# Substitutions in a helical minibinder against a phasin domain-containing protein

The binder covered a long, mostly helical and largely hydrophobic surface of a phasin domain-containing protein from Desulfobacterales. Methionine, leucine, isoleucine and alanine side chains lined this surface, with a few polar groups among them and a loop bearing tryptophan and phenylalanine at one end. The binder was a 79-residue miniprotein with two helices.

Target sequence, possibly a single domain of the protein: MVNQNITKQLIQYNKSVFENAYTMITMLQDYATNLSSTLISQIPWFPEDAKKAIQETSDLFKEARSNYKMAVDDGFLKLQDMSFSNFDDMFRNKDN

Starting binder sequence: REELIKKIIELILETTEYINEKAVEFFEDYVKNPPKTEEERRRVNRKFNNLLDDMGEYKGELRKKIKRLIEEDEEEEEE

Structure prediction before any mutation:
């Protein structure tokens, strides 16, 4: 009982730290993307192909960031599953 | 005109790359040393807000550099 609660609290704490950090870096990086779009929009003769190239670079970066988040989220789910499995095994073994 | 476009793209990418470097530094520091006290949370919030202010300054500088490049190219075409 106590070990289950402590394990849950540790997993949830570390997940909260990551979520806060990820939210903050996303805001900063999206600012950079908006900066590019805002400045380029003020140049009406700027080639559309060049605008697309800049946007594609931003999209690749966002994809890499999203893949990183997905990997971390998967890690938290596995930690949660391991915590539940260990708890179930402890109860089964107690009956013996 | 092609050369002007290249210079503008380079300036934008350079500024964006610098901003991203600062964002990654902030992220890594936060994850390695998450705030544990109210005072530490306030310090992290001030650092984040200072980064936002710095990014606004970088945007202004970039806008001025782009405007100057456009003006220089127009002067060359008039001759």
């Amino acid at each position: 009982m106590v070990n289950q609660n402590i394990t849950k609290q540790l997993i949830q704490y570390n997940k909260s730290v990551f979520e806060n950090a990820y939210t903050m870096i996303t805001m900063l990086q999206d600012y950079a993307t908006n900066l590019s779009s805002t400045l380029i929009s003020q140049i009406p003769w700027f080639p559309e192909d060049a605008k697309k190239a800049i946007q594609e670079t931003s999209d690749l970066f966002k994809e890499a960031r999203s893949n990183y988040k997905m990997a971390v989220d998967d890690g938290f789910l596995k930690l949660q599953d391991m915590s539940f499995s260990n708890f179930d095994d402890m109860f089964r073994n107690k009956d013996n | 005109r092609e050369e002007l476009i290249k210079k503008i793209i380079e300036l934008i990418l350079e500024t964006t790359e610098y901003i991203n470097e600062k964002a990654v530094e902030f992220f890594e520091d936060y994850v390695k040393n998450p705030p544990k006290t109210e005072e530490e949370r306030r310090r992290v919030n001030r650092k984040f807000n200072n980064l936002l202010d710095d990014m606004g300054e970088y945007k202004g500088e970039l806008r001025k550099k782009i405007k100057r490049l456009i003006e220089e190219d127009e002067e060359e075409e008039e001759e």

All structures and binding effects described here were computed rather than measured, so however reasonable they seem, they remain predictions.

In the starting model, binder helix 1 ran from the target loop at W45 and F46 to target V17, and helix 2 ran back from target M24 to that loop. Each trial changed the parent sequence, meaning the best design up to that point, and was compared with it.

## Trial 1: L62F

The substitution L62F, in binder helix 2, ranked far worse than the starting design. The leucine had rested against target L39, whereas the phenylalanine variant could not be placed on the target with confidence. The site may have been too tight for a rigid ring, but there were no reliable new contacts to support that inference.

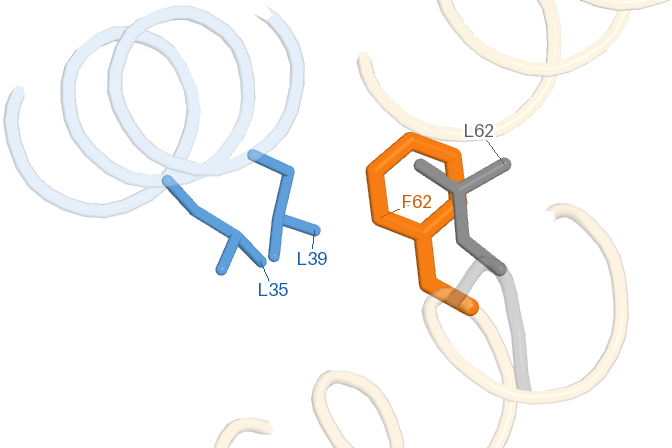
Binder L62F beside target L35 and L39, with the old side chain in gray, the new one in orange and target residues in blue. Each close-up shows one of several predicted models, with close polar atoms joined by dashes; some don't hold up in repeat predictions, and the text doesn't count them.

## Trial 2: K59F

Computed binding went up with K59F in helix 2. The lysine had touched only target L35, while the phenylalanine lay across target A32, L35 and S36. A broad, uncharged ring probably covered this mostly nonpolar stretch of helix better than a flexible, charged chain.

Contacts shifted on helix 1 too. Binder I9 traded target F46 for A50, and binder I12 and L13 reached target I54, while binder I12 left target S36 and binder I19 left target A32. K59F was carried forward into the parent sequence.

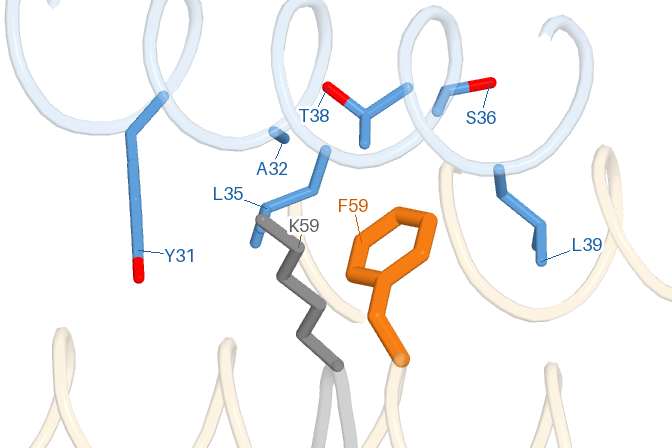
Binder K59F with target Y31, A32, L35, S36, T38 and L39.

## Trial 3: Y30F

Y30F, near the end of helix 1, was predicted to be harmful and was not kept. Either ring sat against target V17, N20, A21 and M24, so the contacts did not explain the loss. The tyrosine hydroxyl may have suited the partly polar surroundings of target N20.

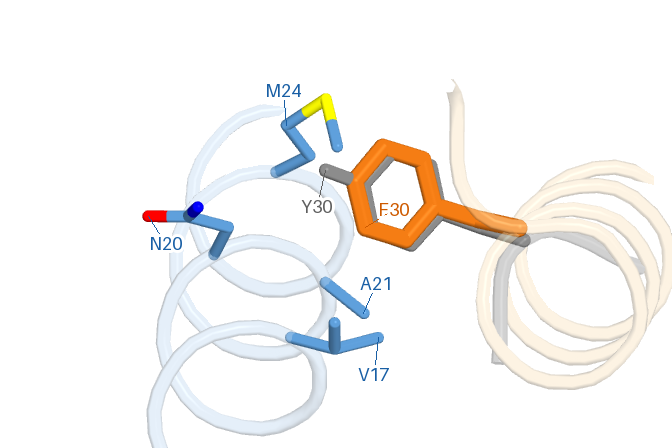
Binder Y30F with target V17, N20, A21 and M24.

## Trial 4: F27L

With F27L in helix 1, the design scored far below the parent sequence. The phenylalanine had been surrounded by target F18, A21, Y22, I25 and Y68. Leucine kept target A21 and I25 and added M24, but reached none of the aromatic residues, and binder L13 also lost target I54. This pocket apparently needed the reach and flat face of a ring.

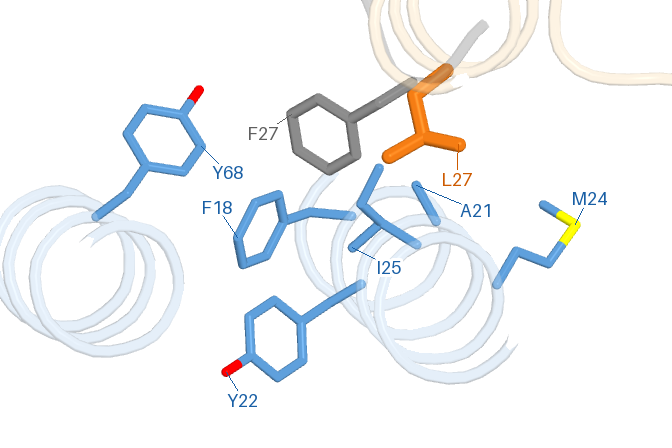
Binder F27L among target F18, A21, Y22, M24, I25 and Y68.

## Trial 5: L62H

L62H in helix 2 was expected to hurt binding badly. Histidine gave up the leucine's contact with target L39 and found no lasting partner. Binder M55 also came away from target Y31 and A32, and binder L13 from target I54. Since both a nonpolar and a polar ring had fared poorly here, the position seemed to depend on leucine's aliphatic shape as well as its hydrophobicity.

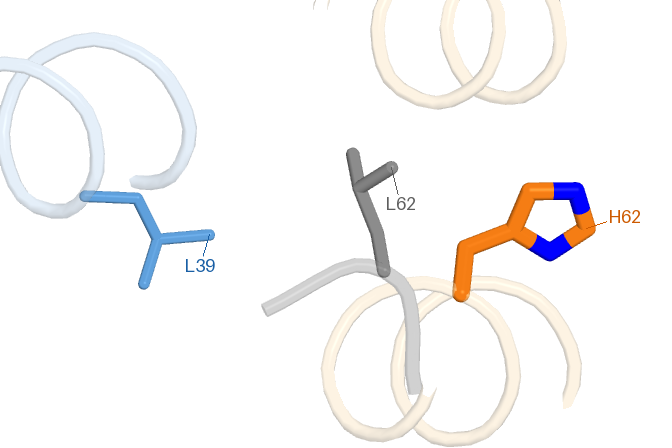
Binder L62H next to target L39.

## Trial 6: P35E

P35E, in the loop between the binder helices, ranked worse than the parent sequence. The proline had made no consistent contact with the target, and the glutamate only grazed target Y13 and N20. A hydrogen bond appeared between binder Y30 and target N20, so the contacts offered no clear cause for the decline. Proline's restricted backbone may have helped to shape the turn.

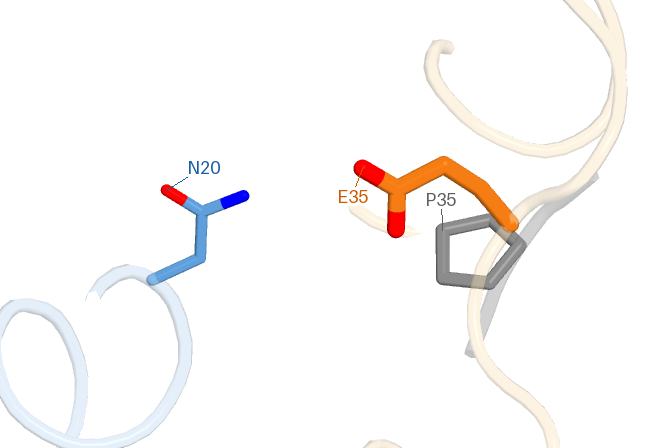
Binder P35E with target N20.

## Trial 7: F59L

Computed binding went down sharply with F59L in helix 2. Where the ring had covered target A32, L35 and S36, leucine met target Y31 and A32. Binder L52 and M55 both lost target Y31, and binder L13 lost target I54. Hydrophobicity alone therefore seemed insufficient at position 59, and the parent sequence kept its phenylalanine.

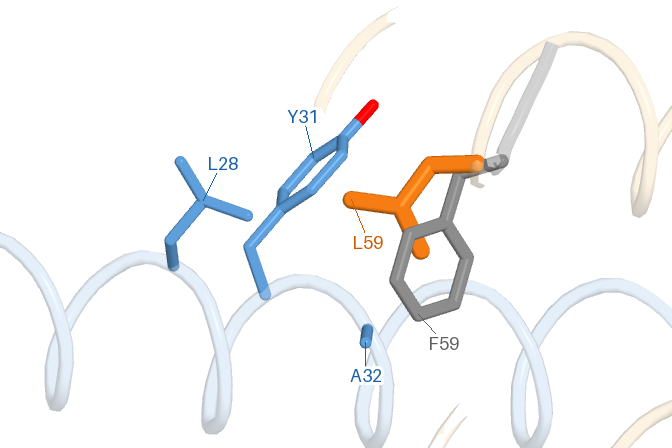
Binder F59L with target L28, Y31 and A32, the old binder superimposed on the new pose.

## Trial 8: F48Y

F48Y in helix 2 was predicted to be harmless, but it brought no gain and was not adopted. Phenylalanine had lain against target M24, M27 and L28, and tyrosine held on to target M24 and L28. The shared ring probably supplied the packing that mattered, with room nearby for a hydroxyl.

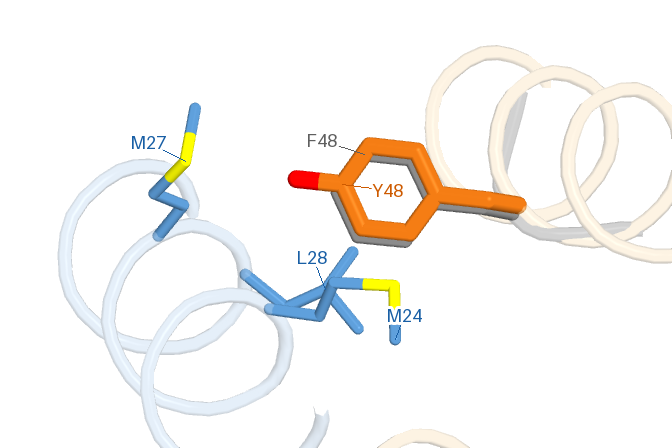
Binder F48Y with target M24, M27 and L28.

## Trial 9: F27V, L51W and F59V

Together, F27V in helix 1 and L51W and F59V in helix 2 scored far below the parent sequence. Of the target residues that the rings had covered, binder V27 retained only A21 and binder V59 only L35. Binder W51 touched target L28, as the leucine had. Elsewhere, binder M55 lost target L28 and Y31 and binder L13 lost target I54, while binder P34 gained target Y13.

Shrinking both rings was a likely cause, in line with the leucine results at those positions. The share of each substitution, including the tryptophan, could not be separated.

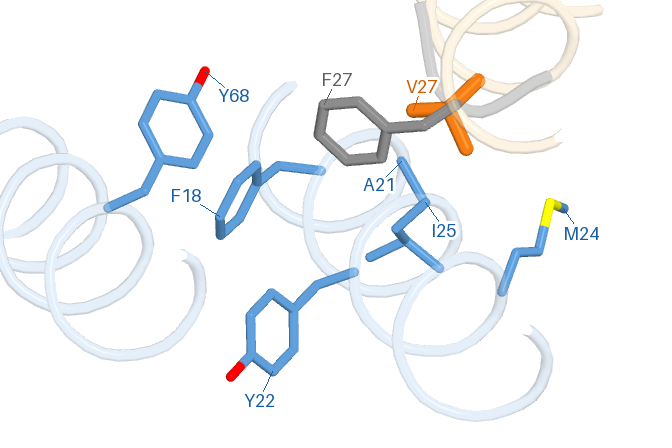
Binder F27V among target F18, A21, Y22, M24, I25 and Y68.

## Trial 10: I8V, F26Y and F27Q

The helix 1 substitutions I8V, F26Y and F27Q were predicted to be very harmful as a set. Binder V8 still met target F46 and binder Y26 still met target M24, but binder Q27 kept only target A21 from the former pocket. On helix 2, binder R63 lost its hydrogen bond to target Q42, and binder I66 lost target L39. Binder I9 regained target F46, and binder Y30 formed a hydrogen bond to target N20.

A polar amide in the aromatic pocket was the most plausible problem, although this trial did not isolate it.

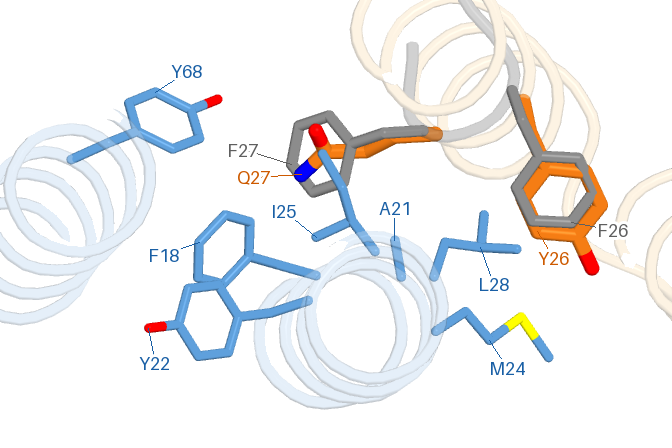
Binder F27Q and F26Y with target F18, A21, Y22, M24, I25, L28 and Y68.

## Trial 11: F48A

F48A in helix 2 ranked far worse than the parent sequence. The phenylalanine had spanned target M24, M27 and L28, and without it no dependable arrangement of the complex emerged. A methyl group was presumably much too small to cover that hydrophobic patch.

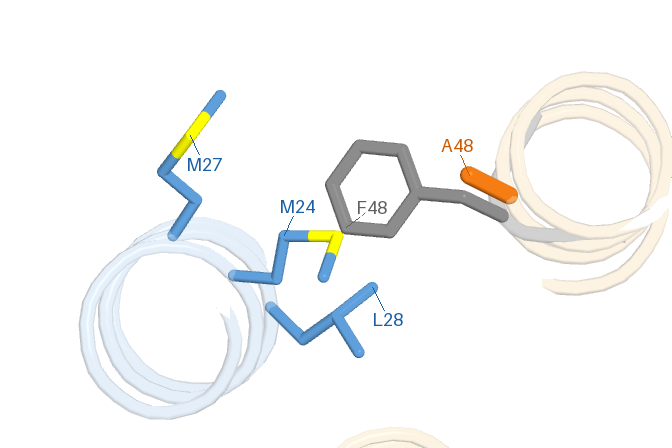
Binder F48A with target M24, M27 and L28, the variant overlaid on the earlier design's pose.

## Trial 12: P35T

The loop substitution P35T sent computed binding steeply down. Threonine brushed target Y13, whereas proline had had no stable partner, a difference too small to explain the result. Taken with P35E, it suggested that proline mattered through loop geometry, perhaps by helping to orient the helices.

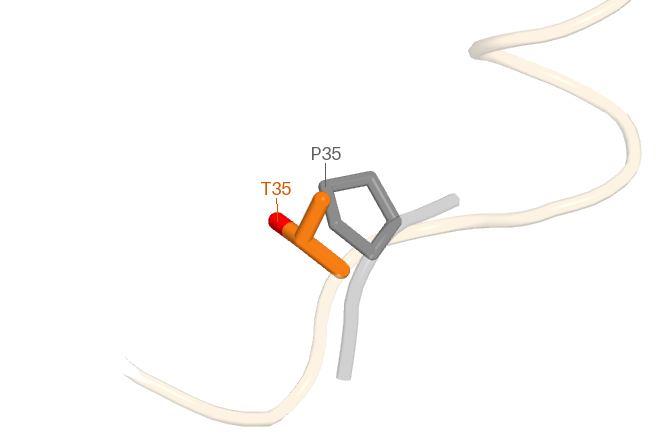
Binder P35T, with no target residue near enough to be drawn.

## Trial 13: I9V, L13I and V31L

The helix 1 substitutions I9V, L13I and V31L were predicted to be helpful as a set. Binder V31 had only skimmed target V17 and A21, while L31 settled against both and reached target F18. Binder V9 kept target A50 and I54 and added F46, and binder I13 kept target I54 but not T57.

Nearby, binder I12 exchanged target I40 for L39, binder E17 gained target F61 and binder F26 gained target L28, though binder F59 lost target A32. The longer side chain at position 31 may have filled a gap beside the aromatic pocket, but no substitution could be credited alone. All three were carried forward into the parent sequence.

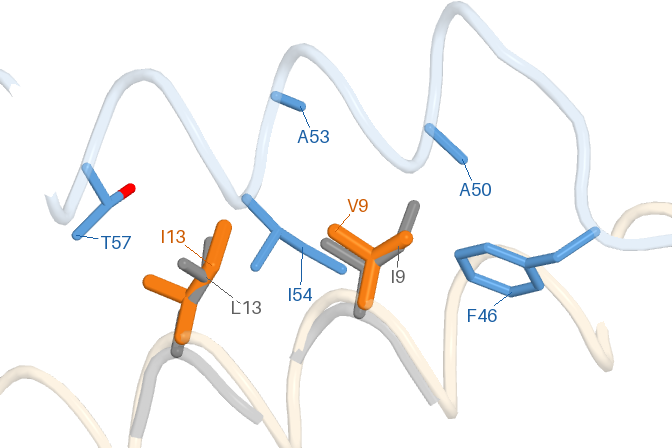
Binder I9V and L13I with target F46, A50, A53, I54 and T57.

## Trial 14: M55V

M55V in helix 2 scored about level with the new parent sequence and was not retained. Valine kept the methionine's contacts with target Y31 and A32 but fell short of target L28. Binder I19 and F59 gained target A32, and binder T16 gained target F61, while binder I5, I12 and F26 lost target F46, L39 and L28, respectively. These small rearrangements may have offset one another.

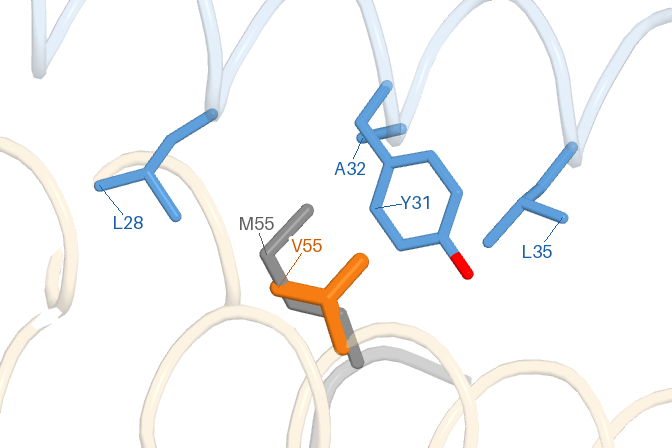
Binder M55V with target L28, Y31, A32 and L35.

## Trial 15: I66V

Computed binding was essentially unchanged by I66V, late in helix 2. Isoleucine had leaned on target L39, whereas valine made only glancing contact with target L39 and I43. Binder N20 gained packing against target Q29. Close contact at position 66 seemed dispensable, and the parent sequence stayed as it was.

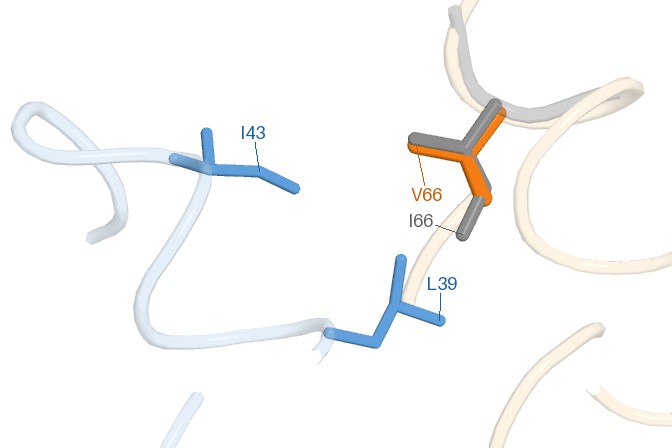
Binder I66V beside target L39 and I43.

## Trial 16: R1K, V9I and R63Y

Combining R1K at the N-terminus, V9I in helix 1 and R63Y in helix 2 was expected neither to help nor to hurt. Binder K1 stayed on target W45, although binder L4 lost that contact. Binder I9 kept target A50 and I54 but left F46. Binder Y63 lay against target L39 and Q42, without the arginine's hydrogen bond to the latter.

These positions appeared tolerant, though opposing effects could have cancelled. None of the substitutions was carried forward.

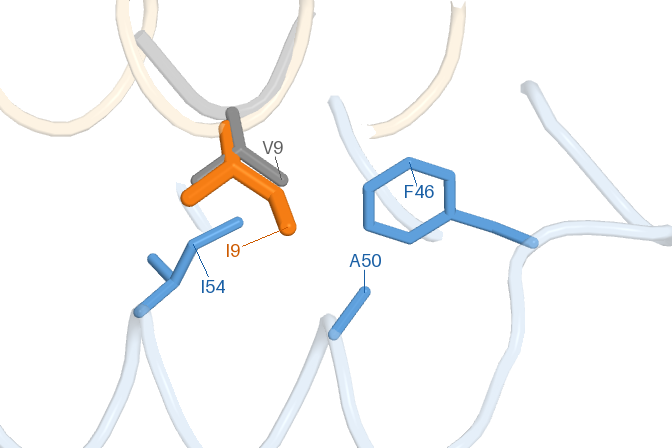
Binder V9I with target F46, A50 and I54.

## Trial 17: F48L

F48L in helix 2 was predicted to be strongly harmful. Phenylalanine had covered target M24, M27 and L28, but the leucine variant's position on the target was too uncertain to assign contacts. With tyrosine tolerated and both alanine and leucine disfavored, this site seemed to need an aromatic ring, a shape that often packs well against methionine.

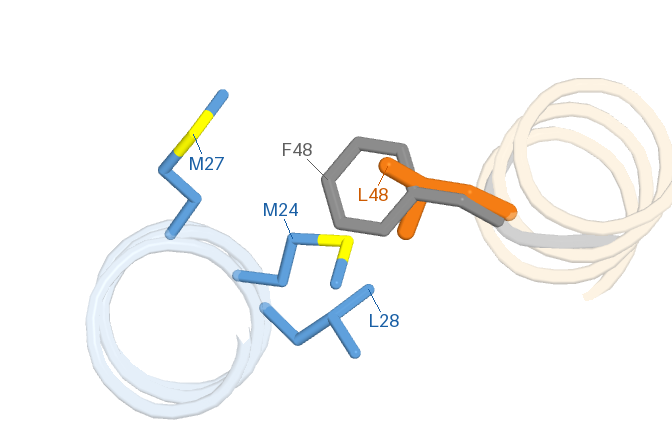
Binder F48L with target M24, M27 and L28, the variant overlaid on the earlier design's pose.

## Trial 18: F27Y

F27Y in helix 1 scored below the parent sequence and was dropped. Tyrosine kept target A21, I25 and Y68 and formed a hydrogen bond to Y68, but it lost target F18 and Y22. Binder L31 also lost target F18, binder F26 lost target L28 and binder E17 lost target F61. Accommodating the hydroxyl probably cost more in packing than the hydrogen bond returned.

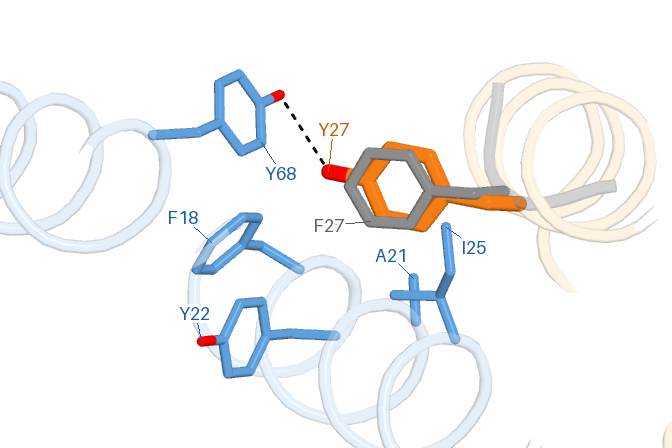
Binder F27Y among target F18, A21, Y22, I25 and Y68.

## The final design

The best design was the one from trial 13, which carried I9V, L13I, V31L and K59F. It ranked far better than the starting design, and its interface was predicted with confidence.

Final binder sequence: REELIKKIVELIIETTEYINEKAVEFFEDYLKNPPKTEEERRRVNRKFNNLLDDMGEYFGELRKKIKRLIEEDEEEEEE

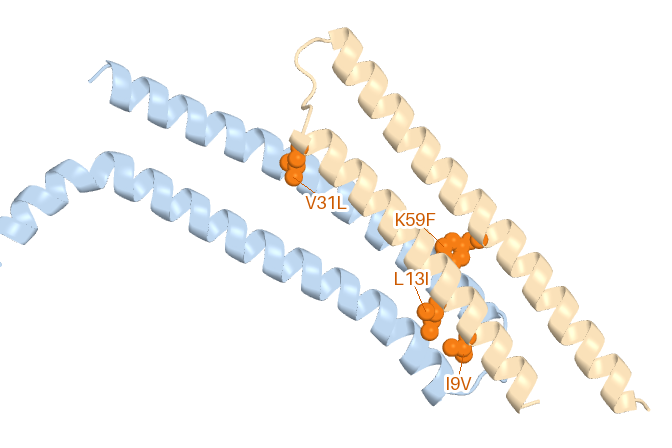
The whole final complex, with the target in pale blue, the binder in pale orange and side chains that differ from the start as orange spheres.

## What this target wants from a binder

The predictions favored a long hydrophobic face with aromatic anchors at binder positions 27, 48 and 59. Position 27 did best with phenylalanine in the pocket formed by target F18, A21, Y22, I25 and Y68, where even tyrosine was worse. Position 48 accepted phenylalanine or tyrosine over target M24 and L28. Position 59 preferred phenylalanine to lysine or leucine, with its ring against target L35 and S36.

Around these anchors, the predictions favored binder L62 against target L39, binder Y30 near target N20 and binder P35 in the connecting loop. Binder V9, I13 and L31 were favored as a group. Binder positions 55 and 66 each tolerated valine, and positions 1, 9 and 63 tolerated a joint change.

The changes to avoid, according to these predictions, were shrinking an anchor to an aliphatic side chain, adding polarity at position 27, removing the hydroxyl at position 30, placing a ring at position 62 and replacing the proline at position 35.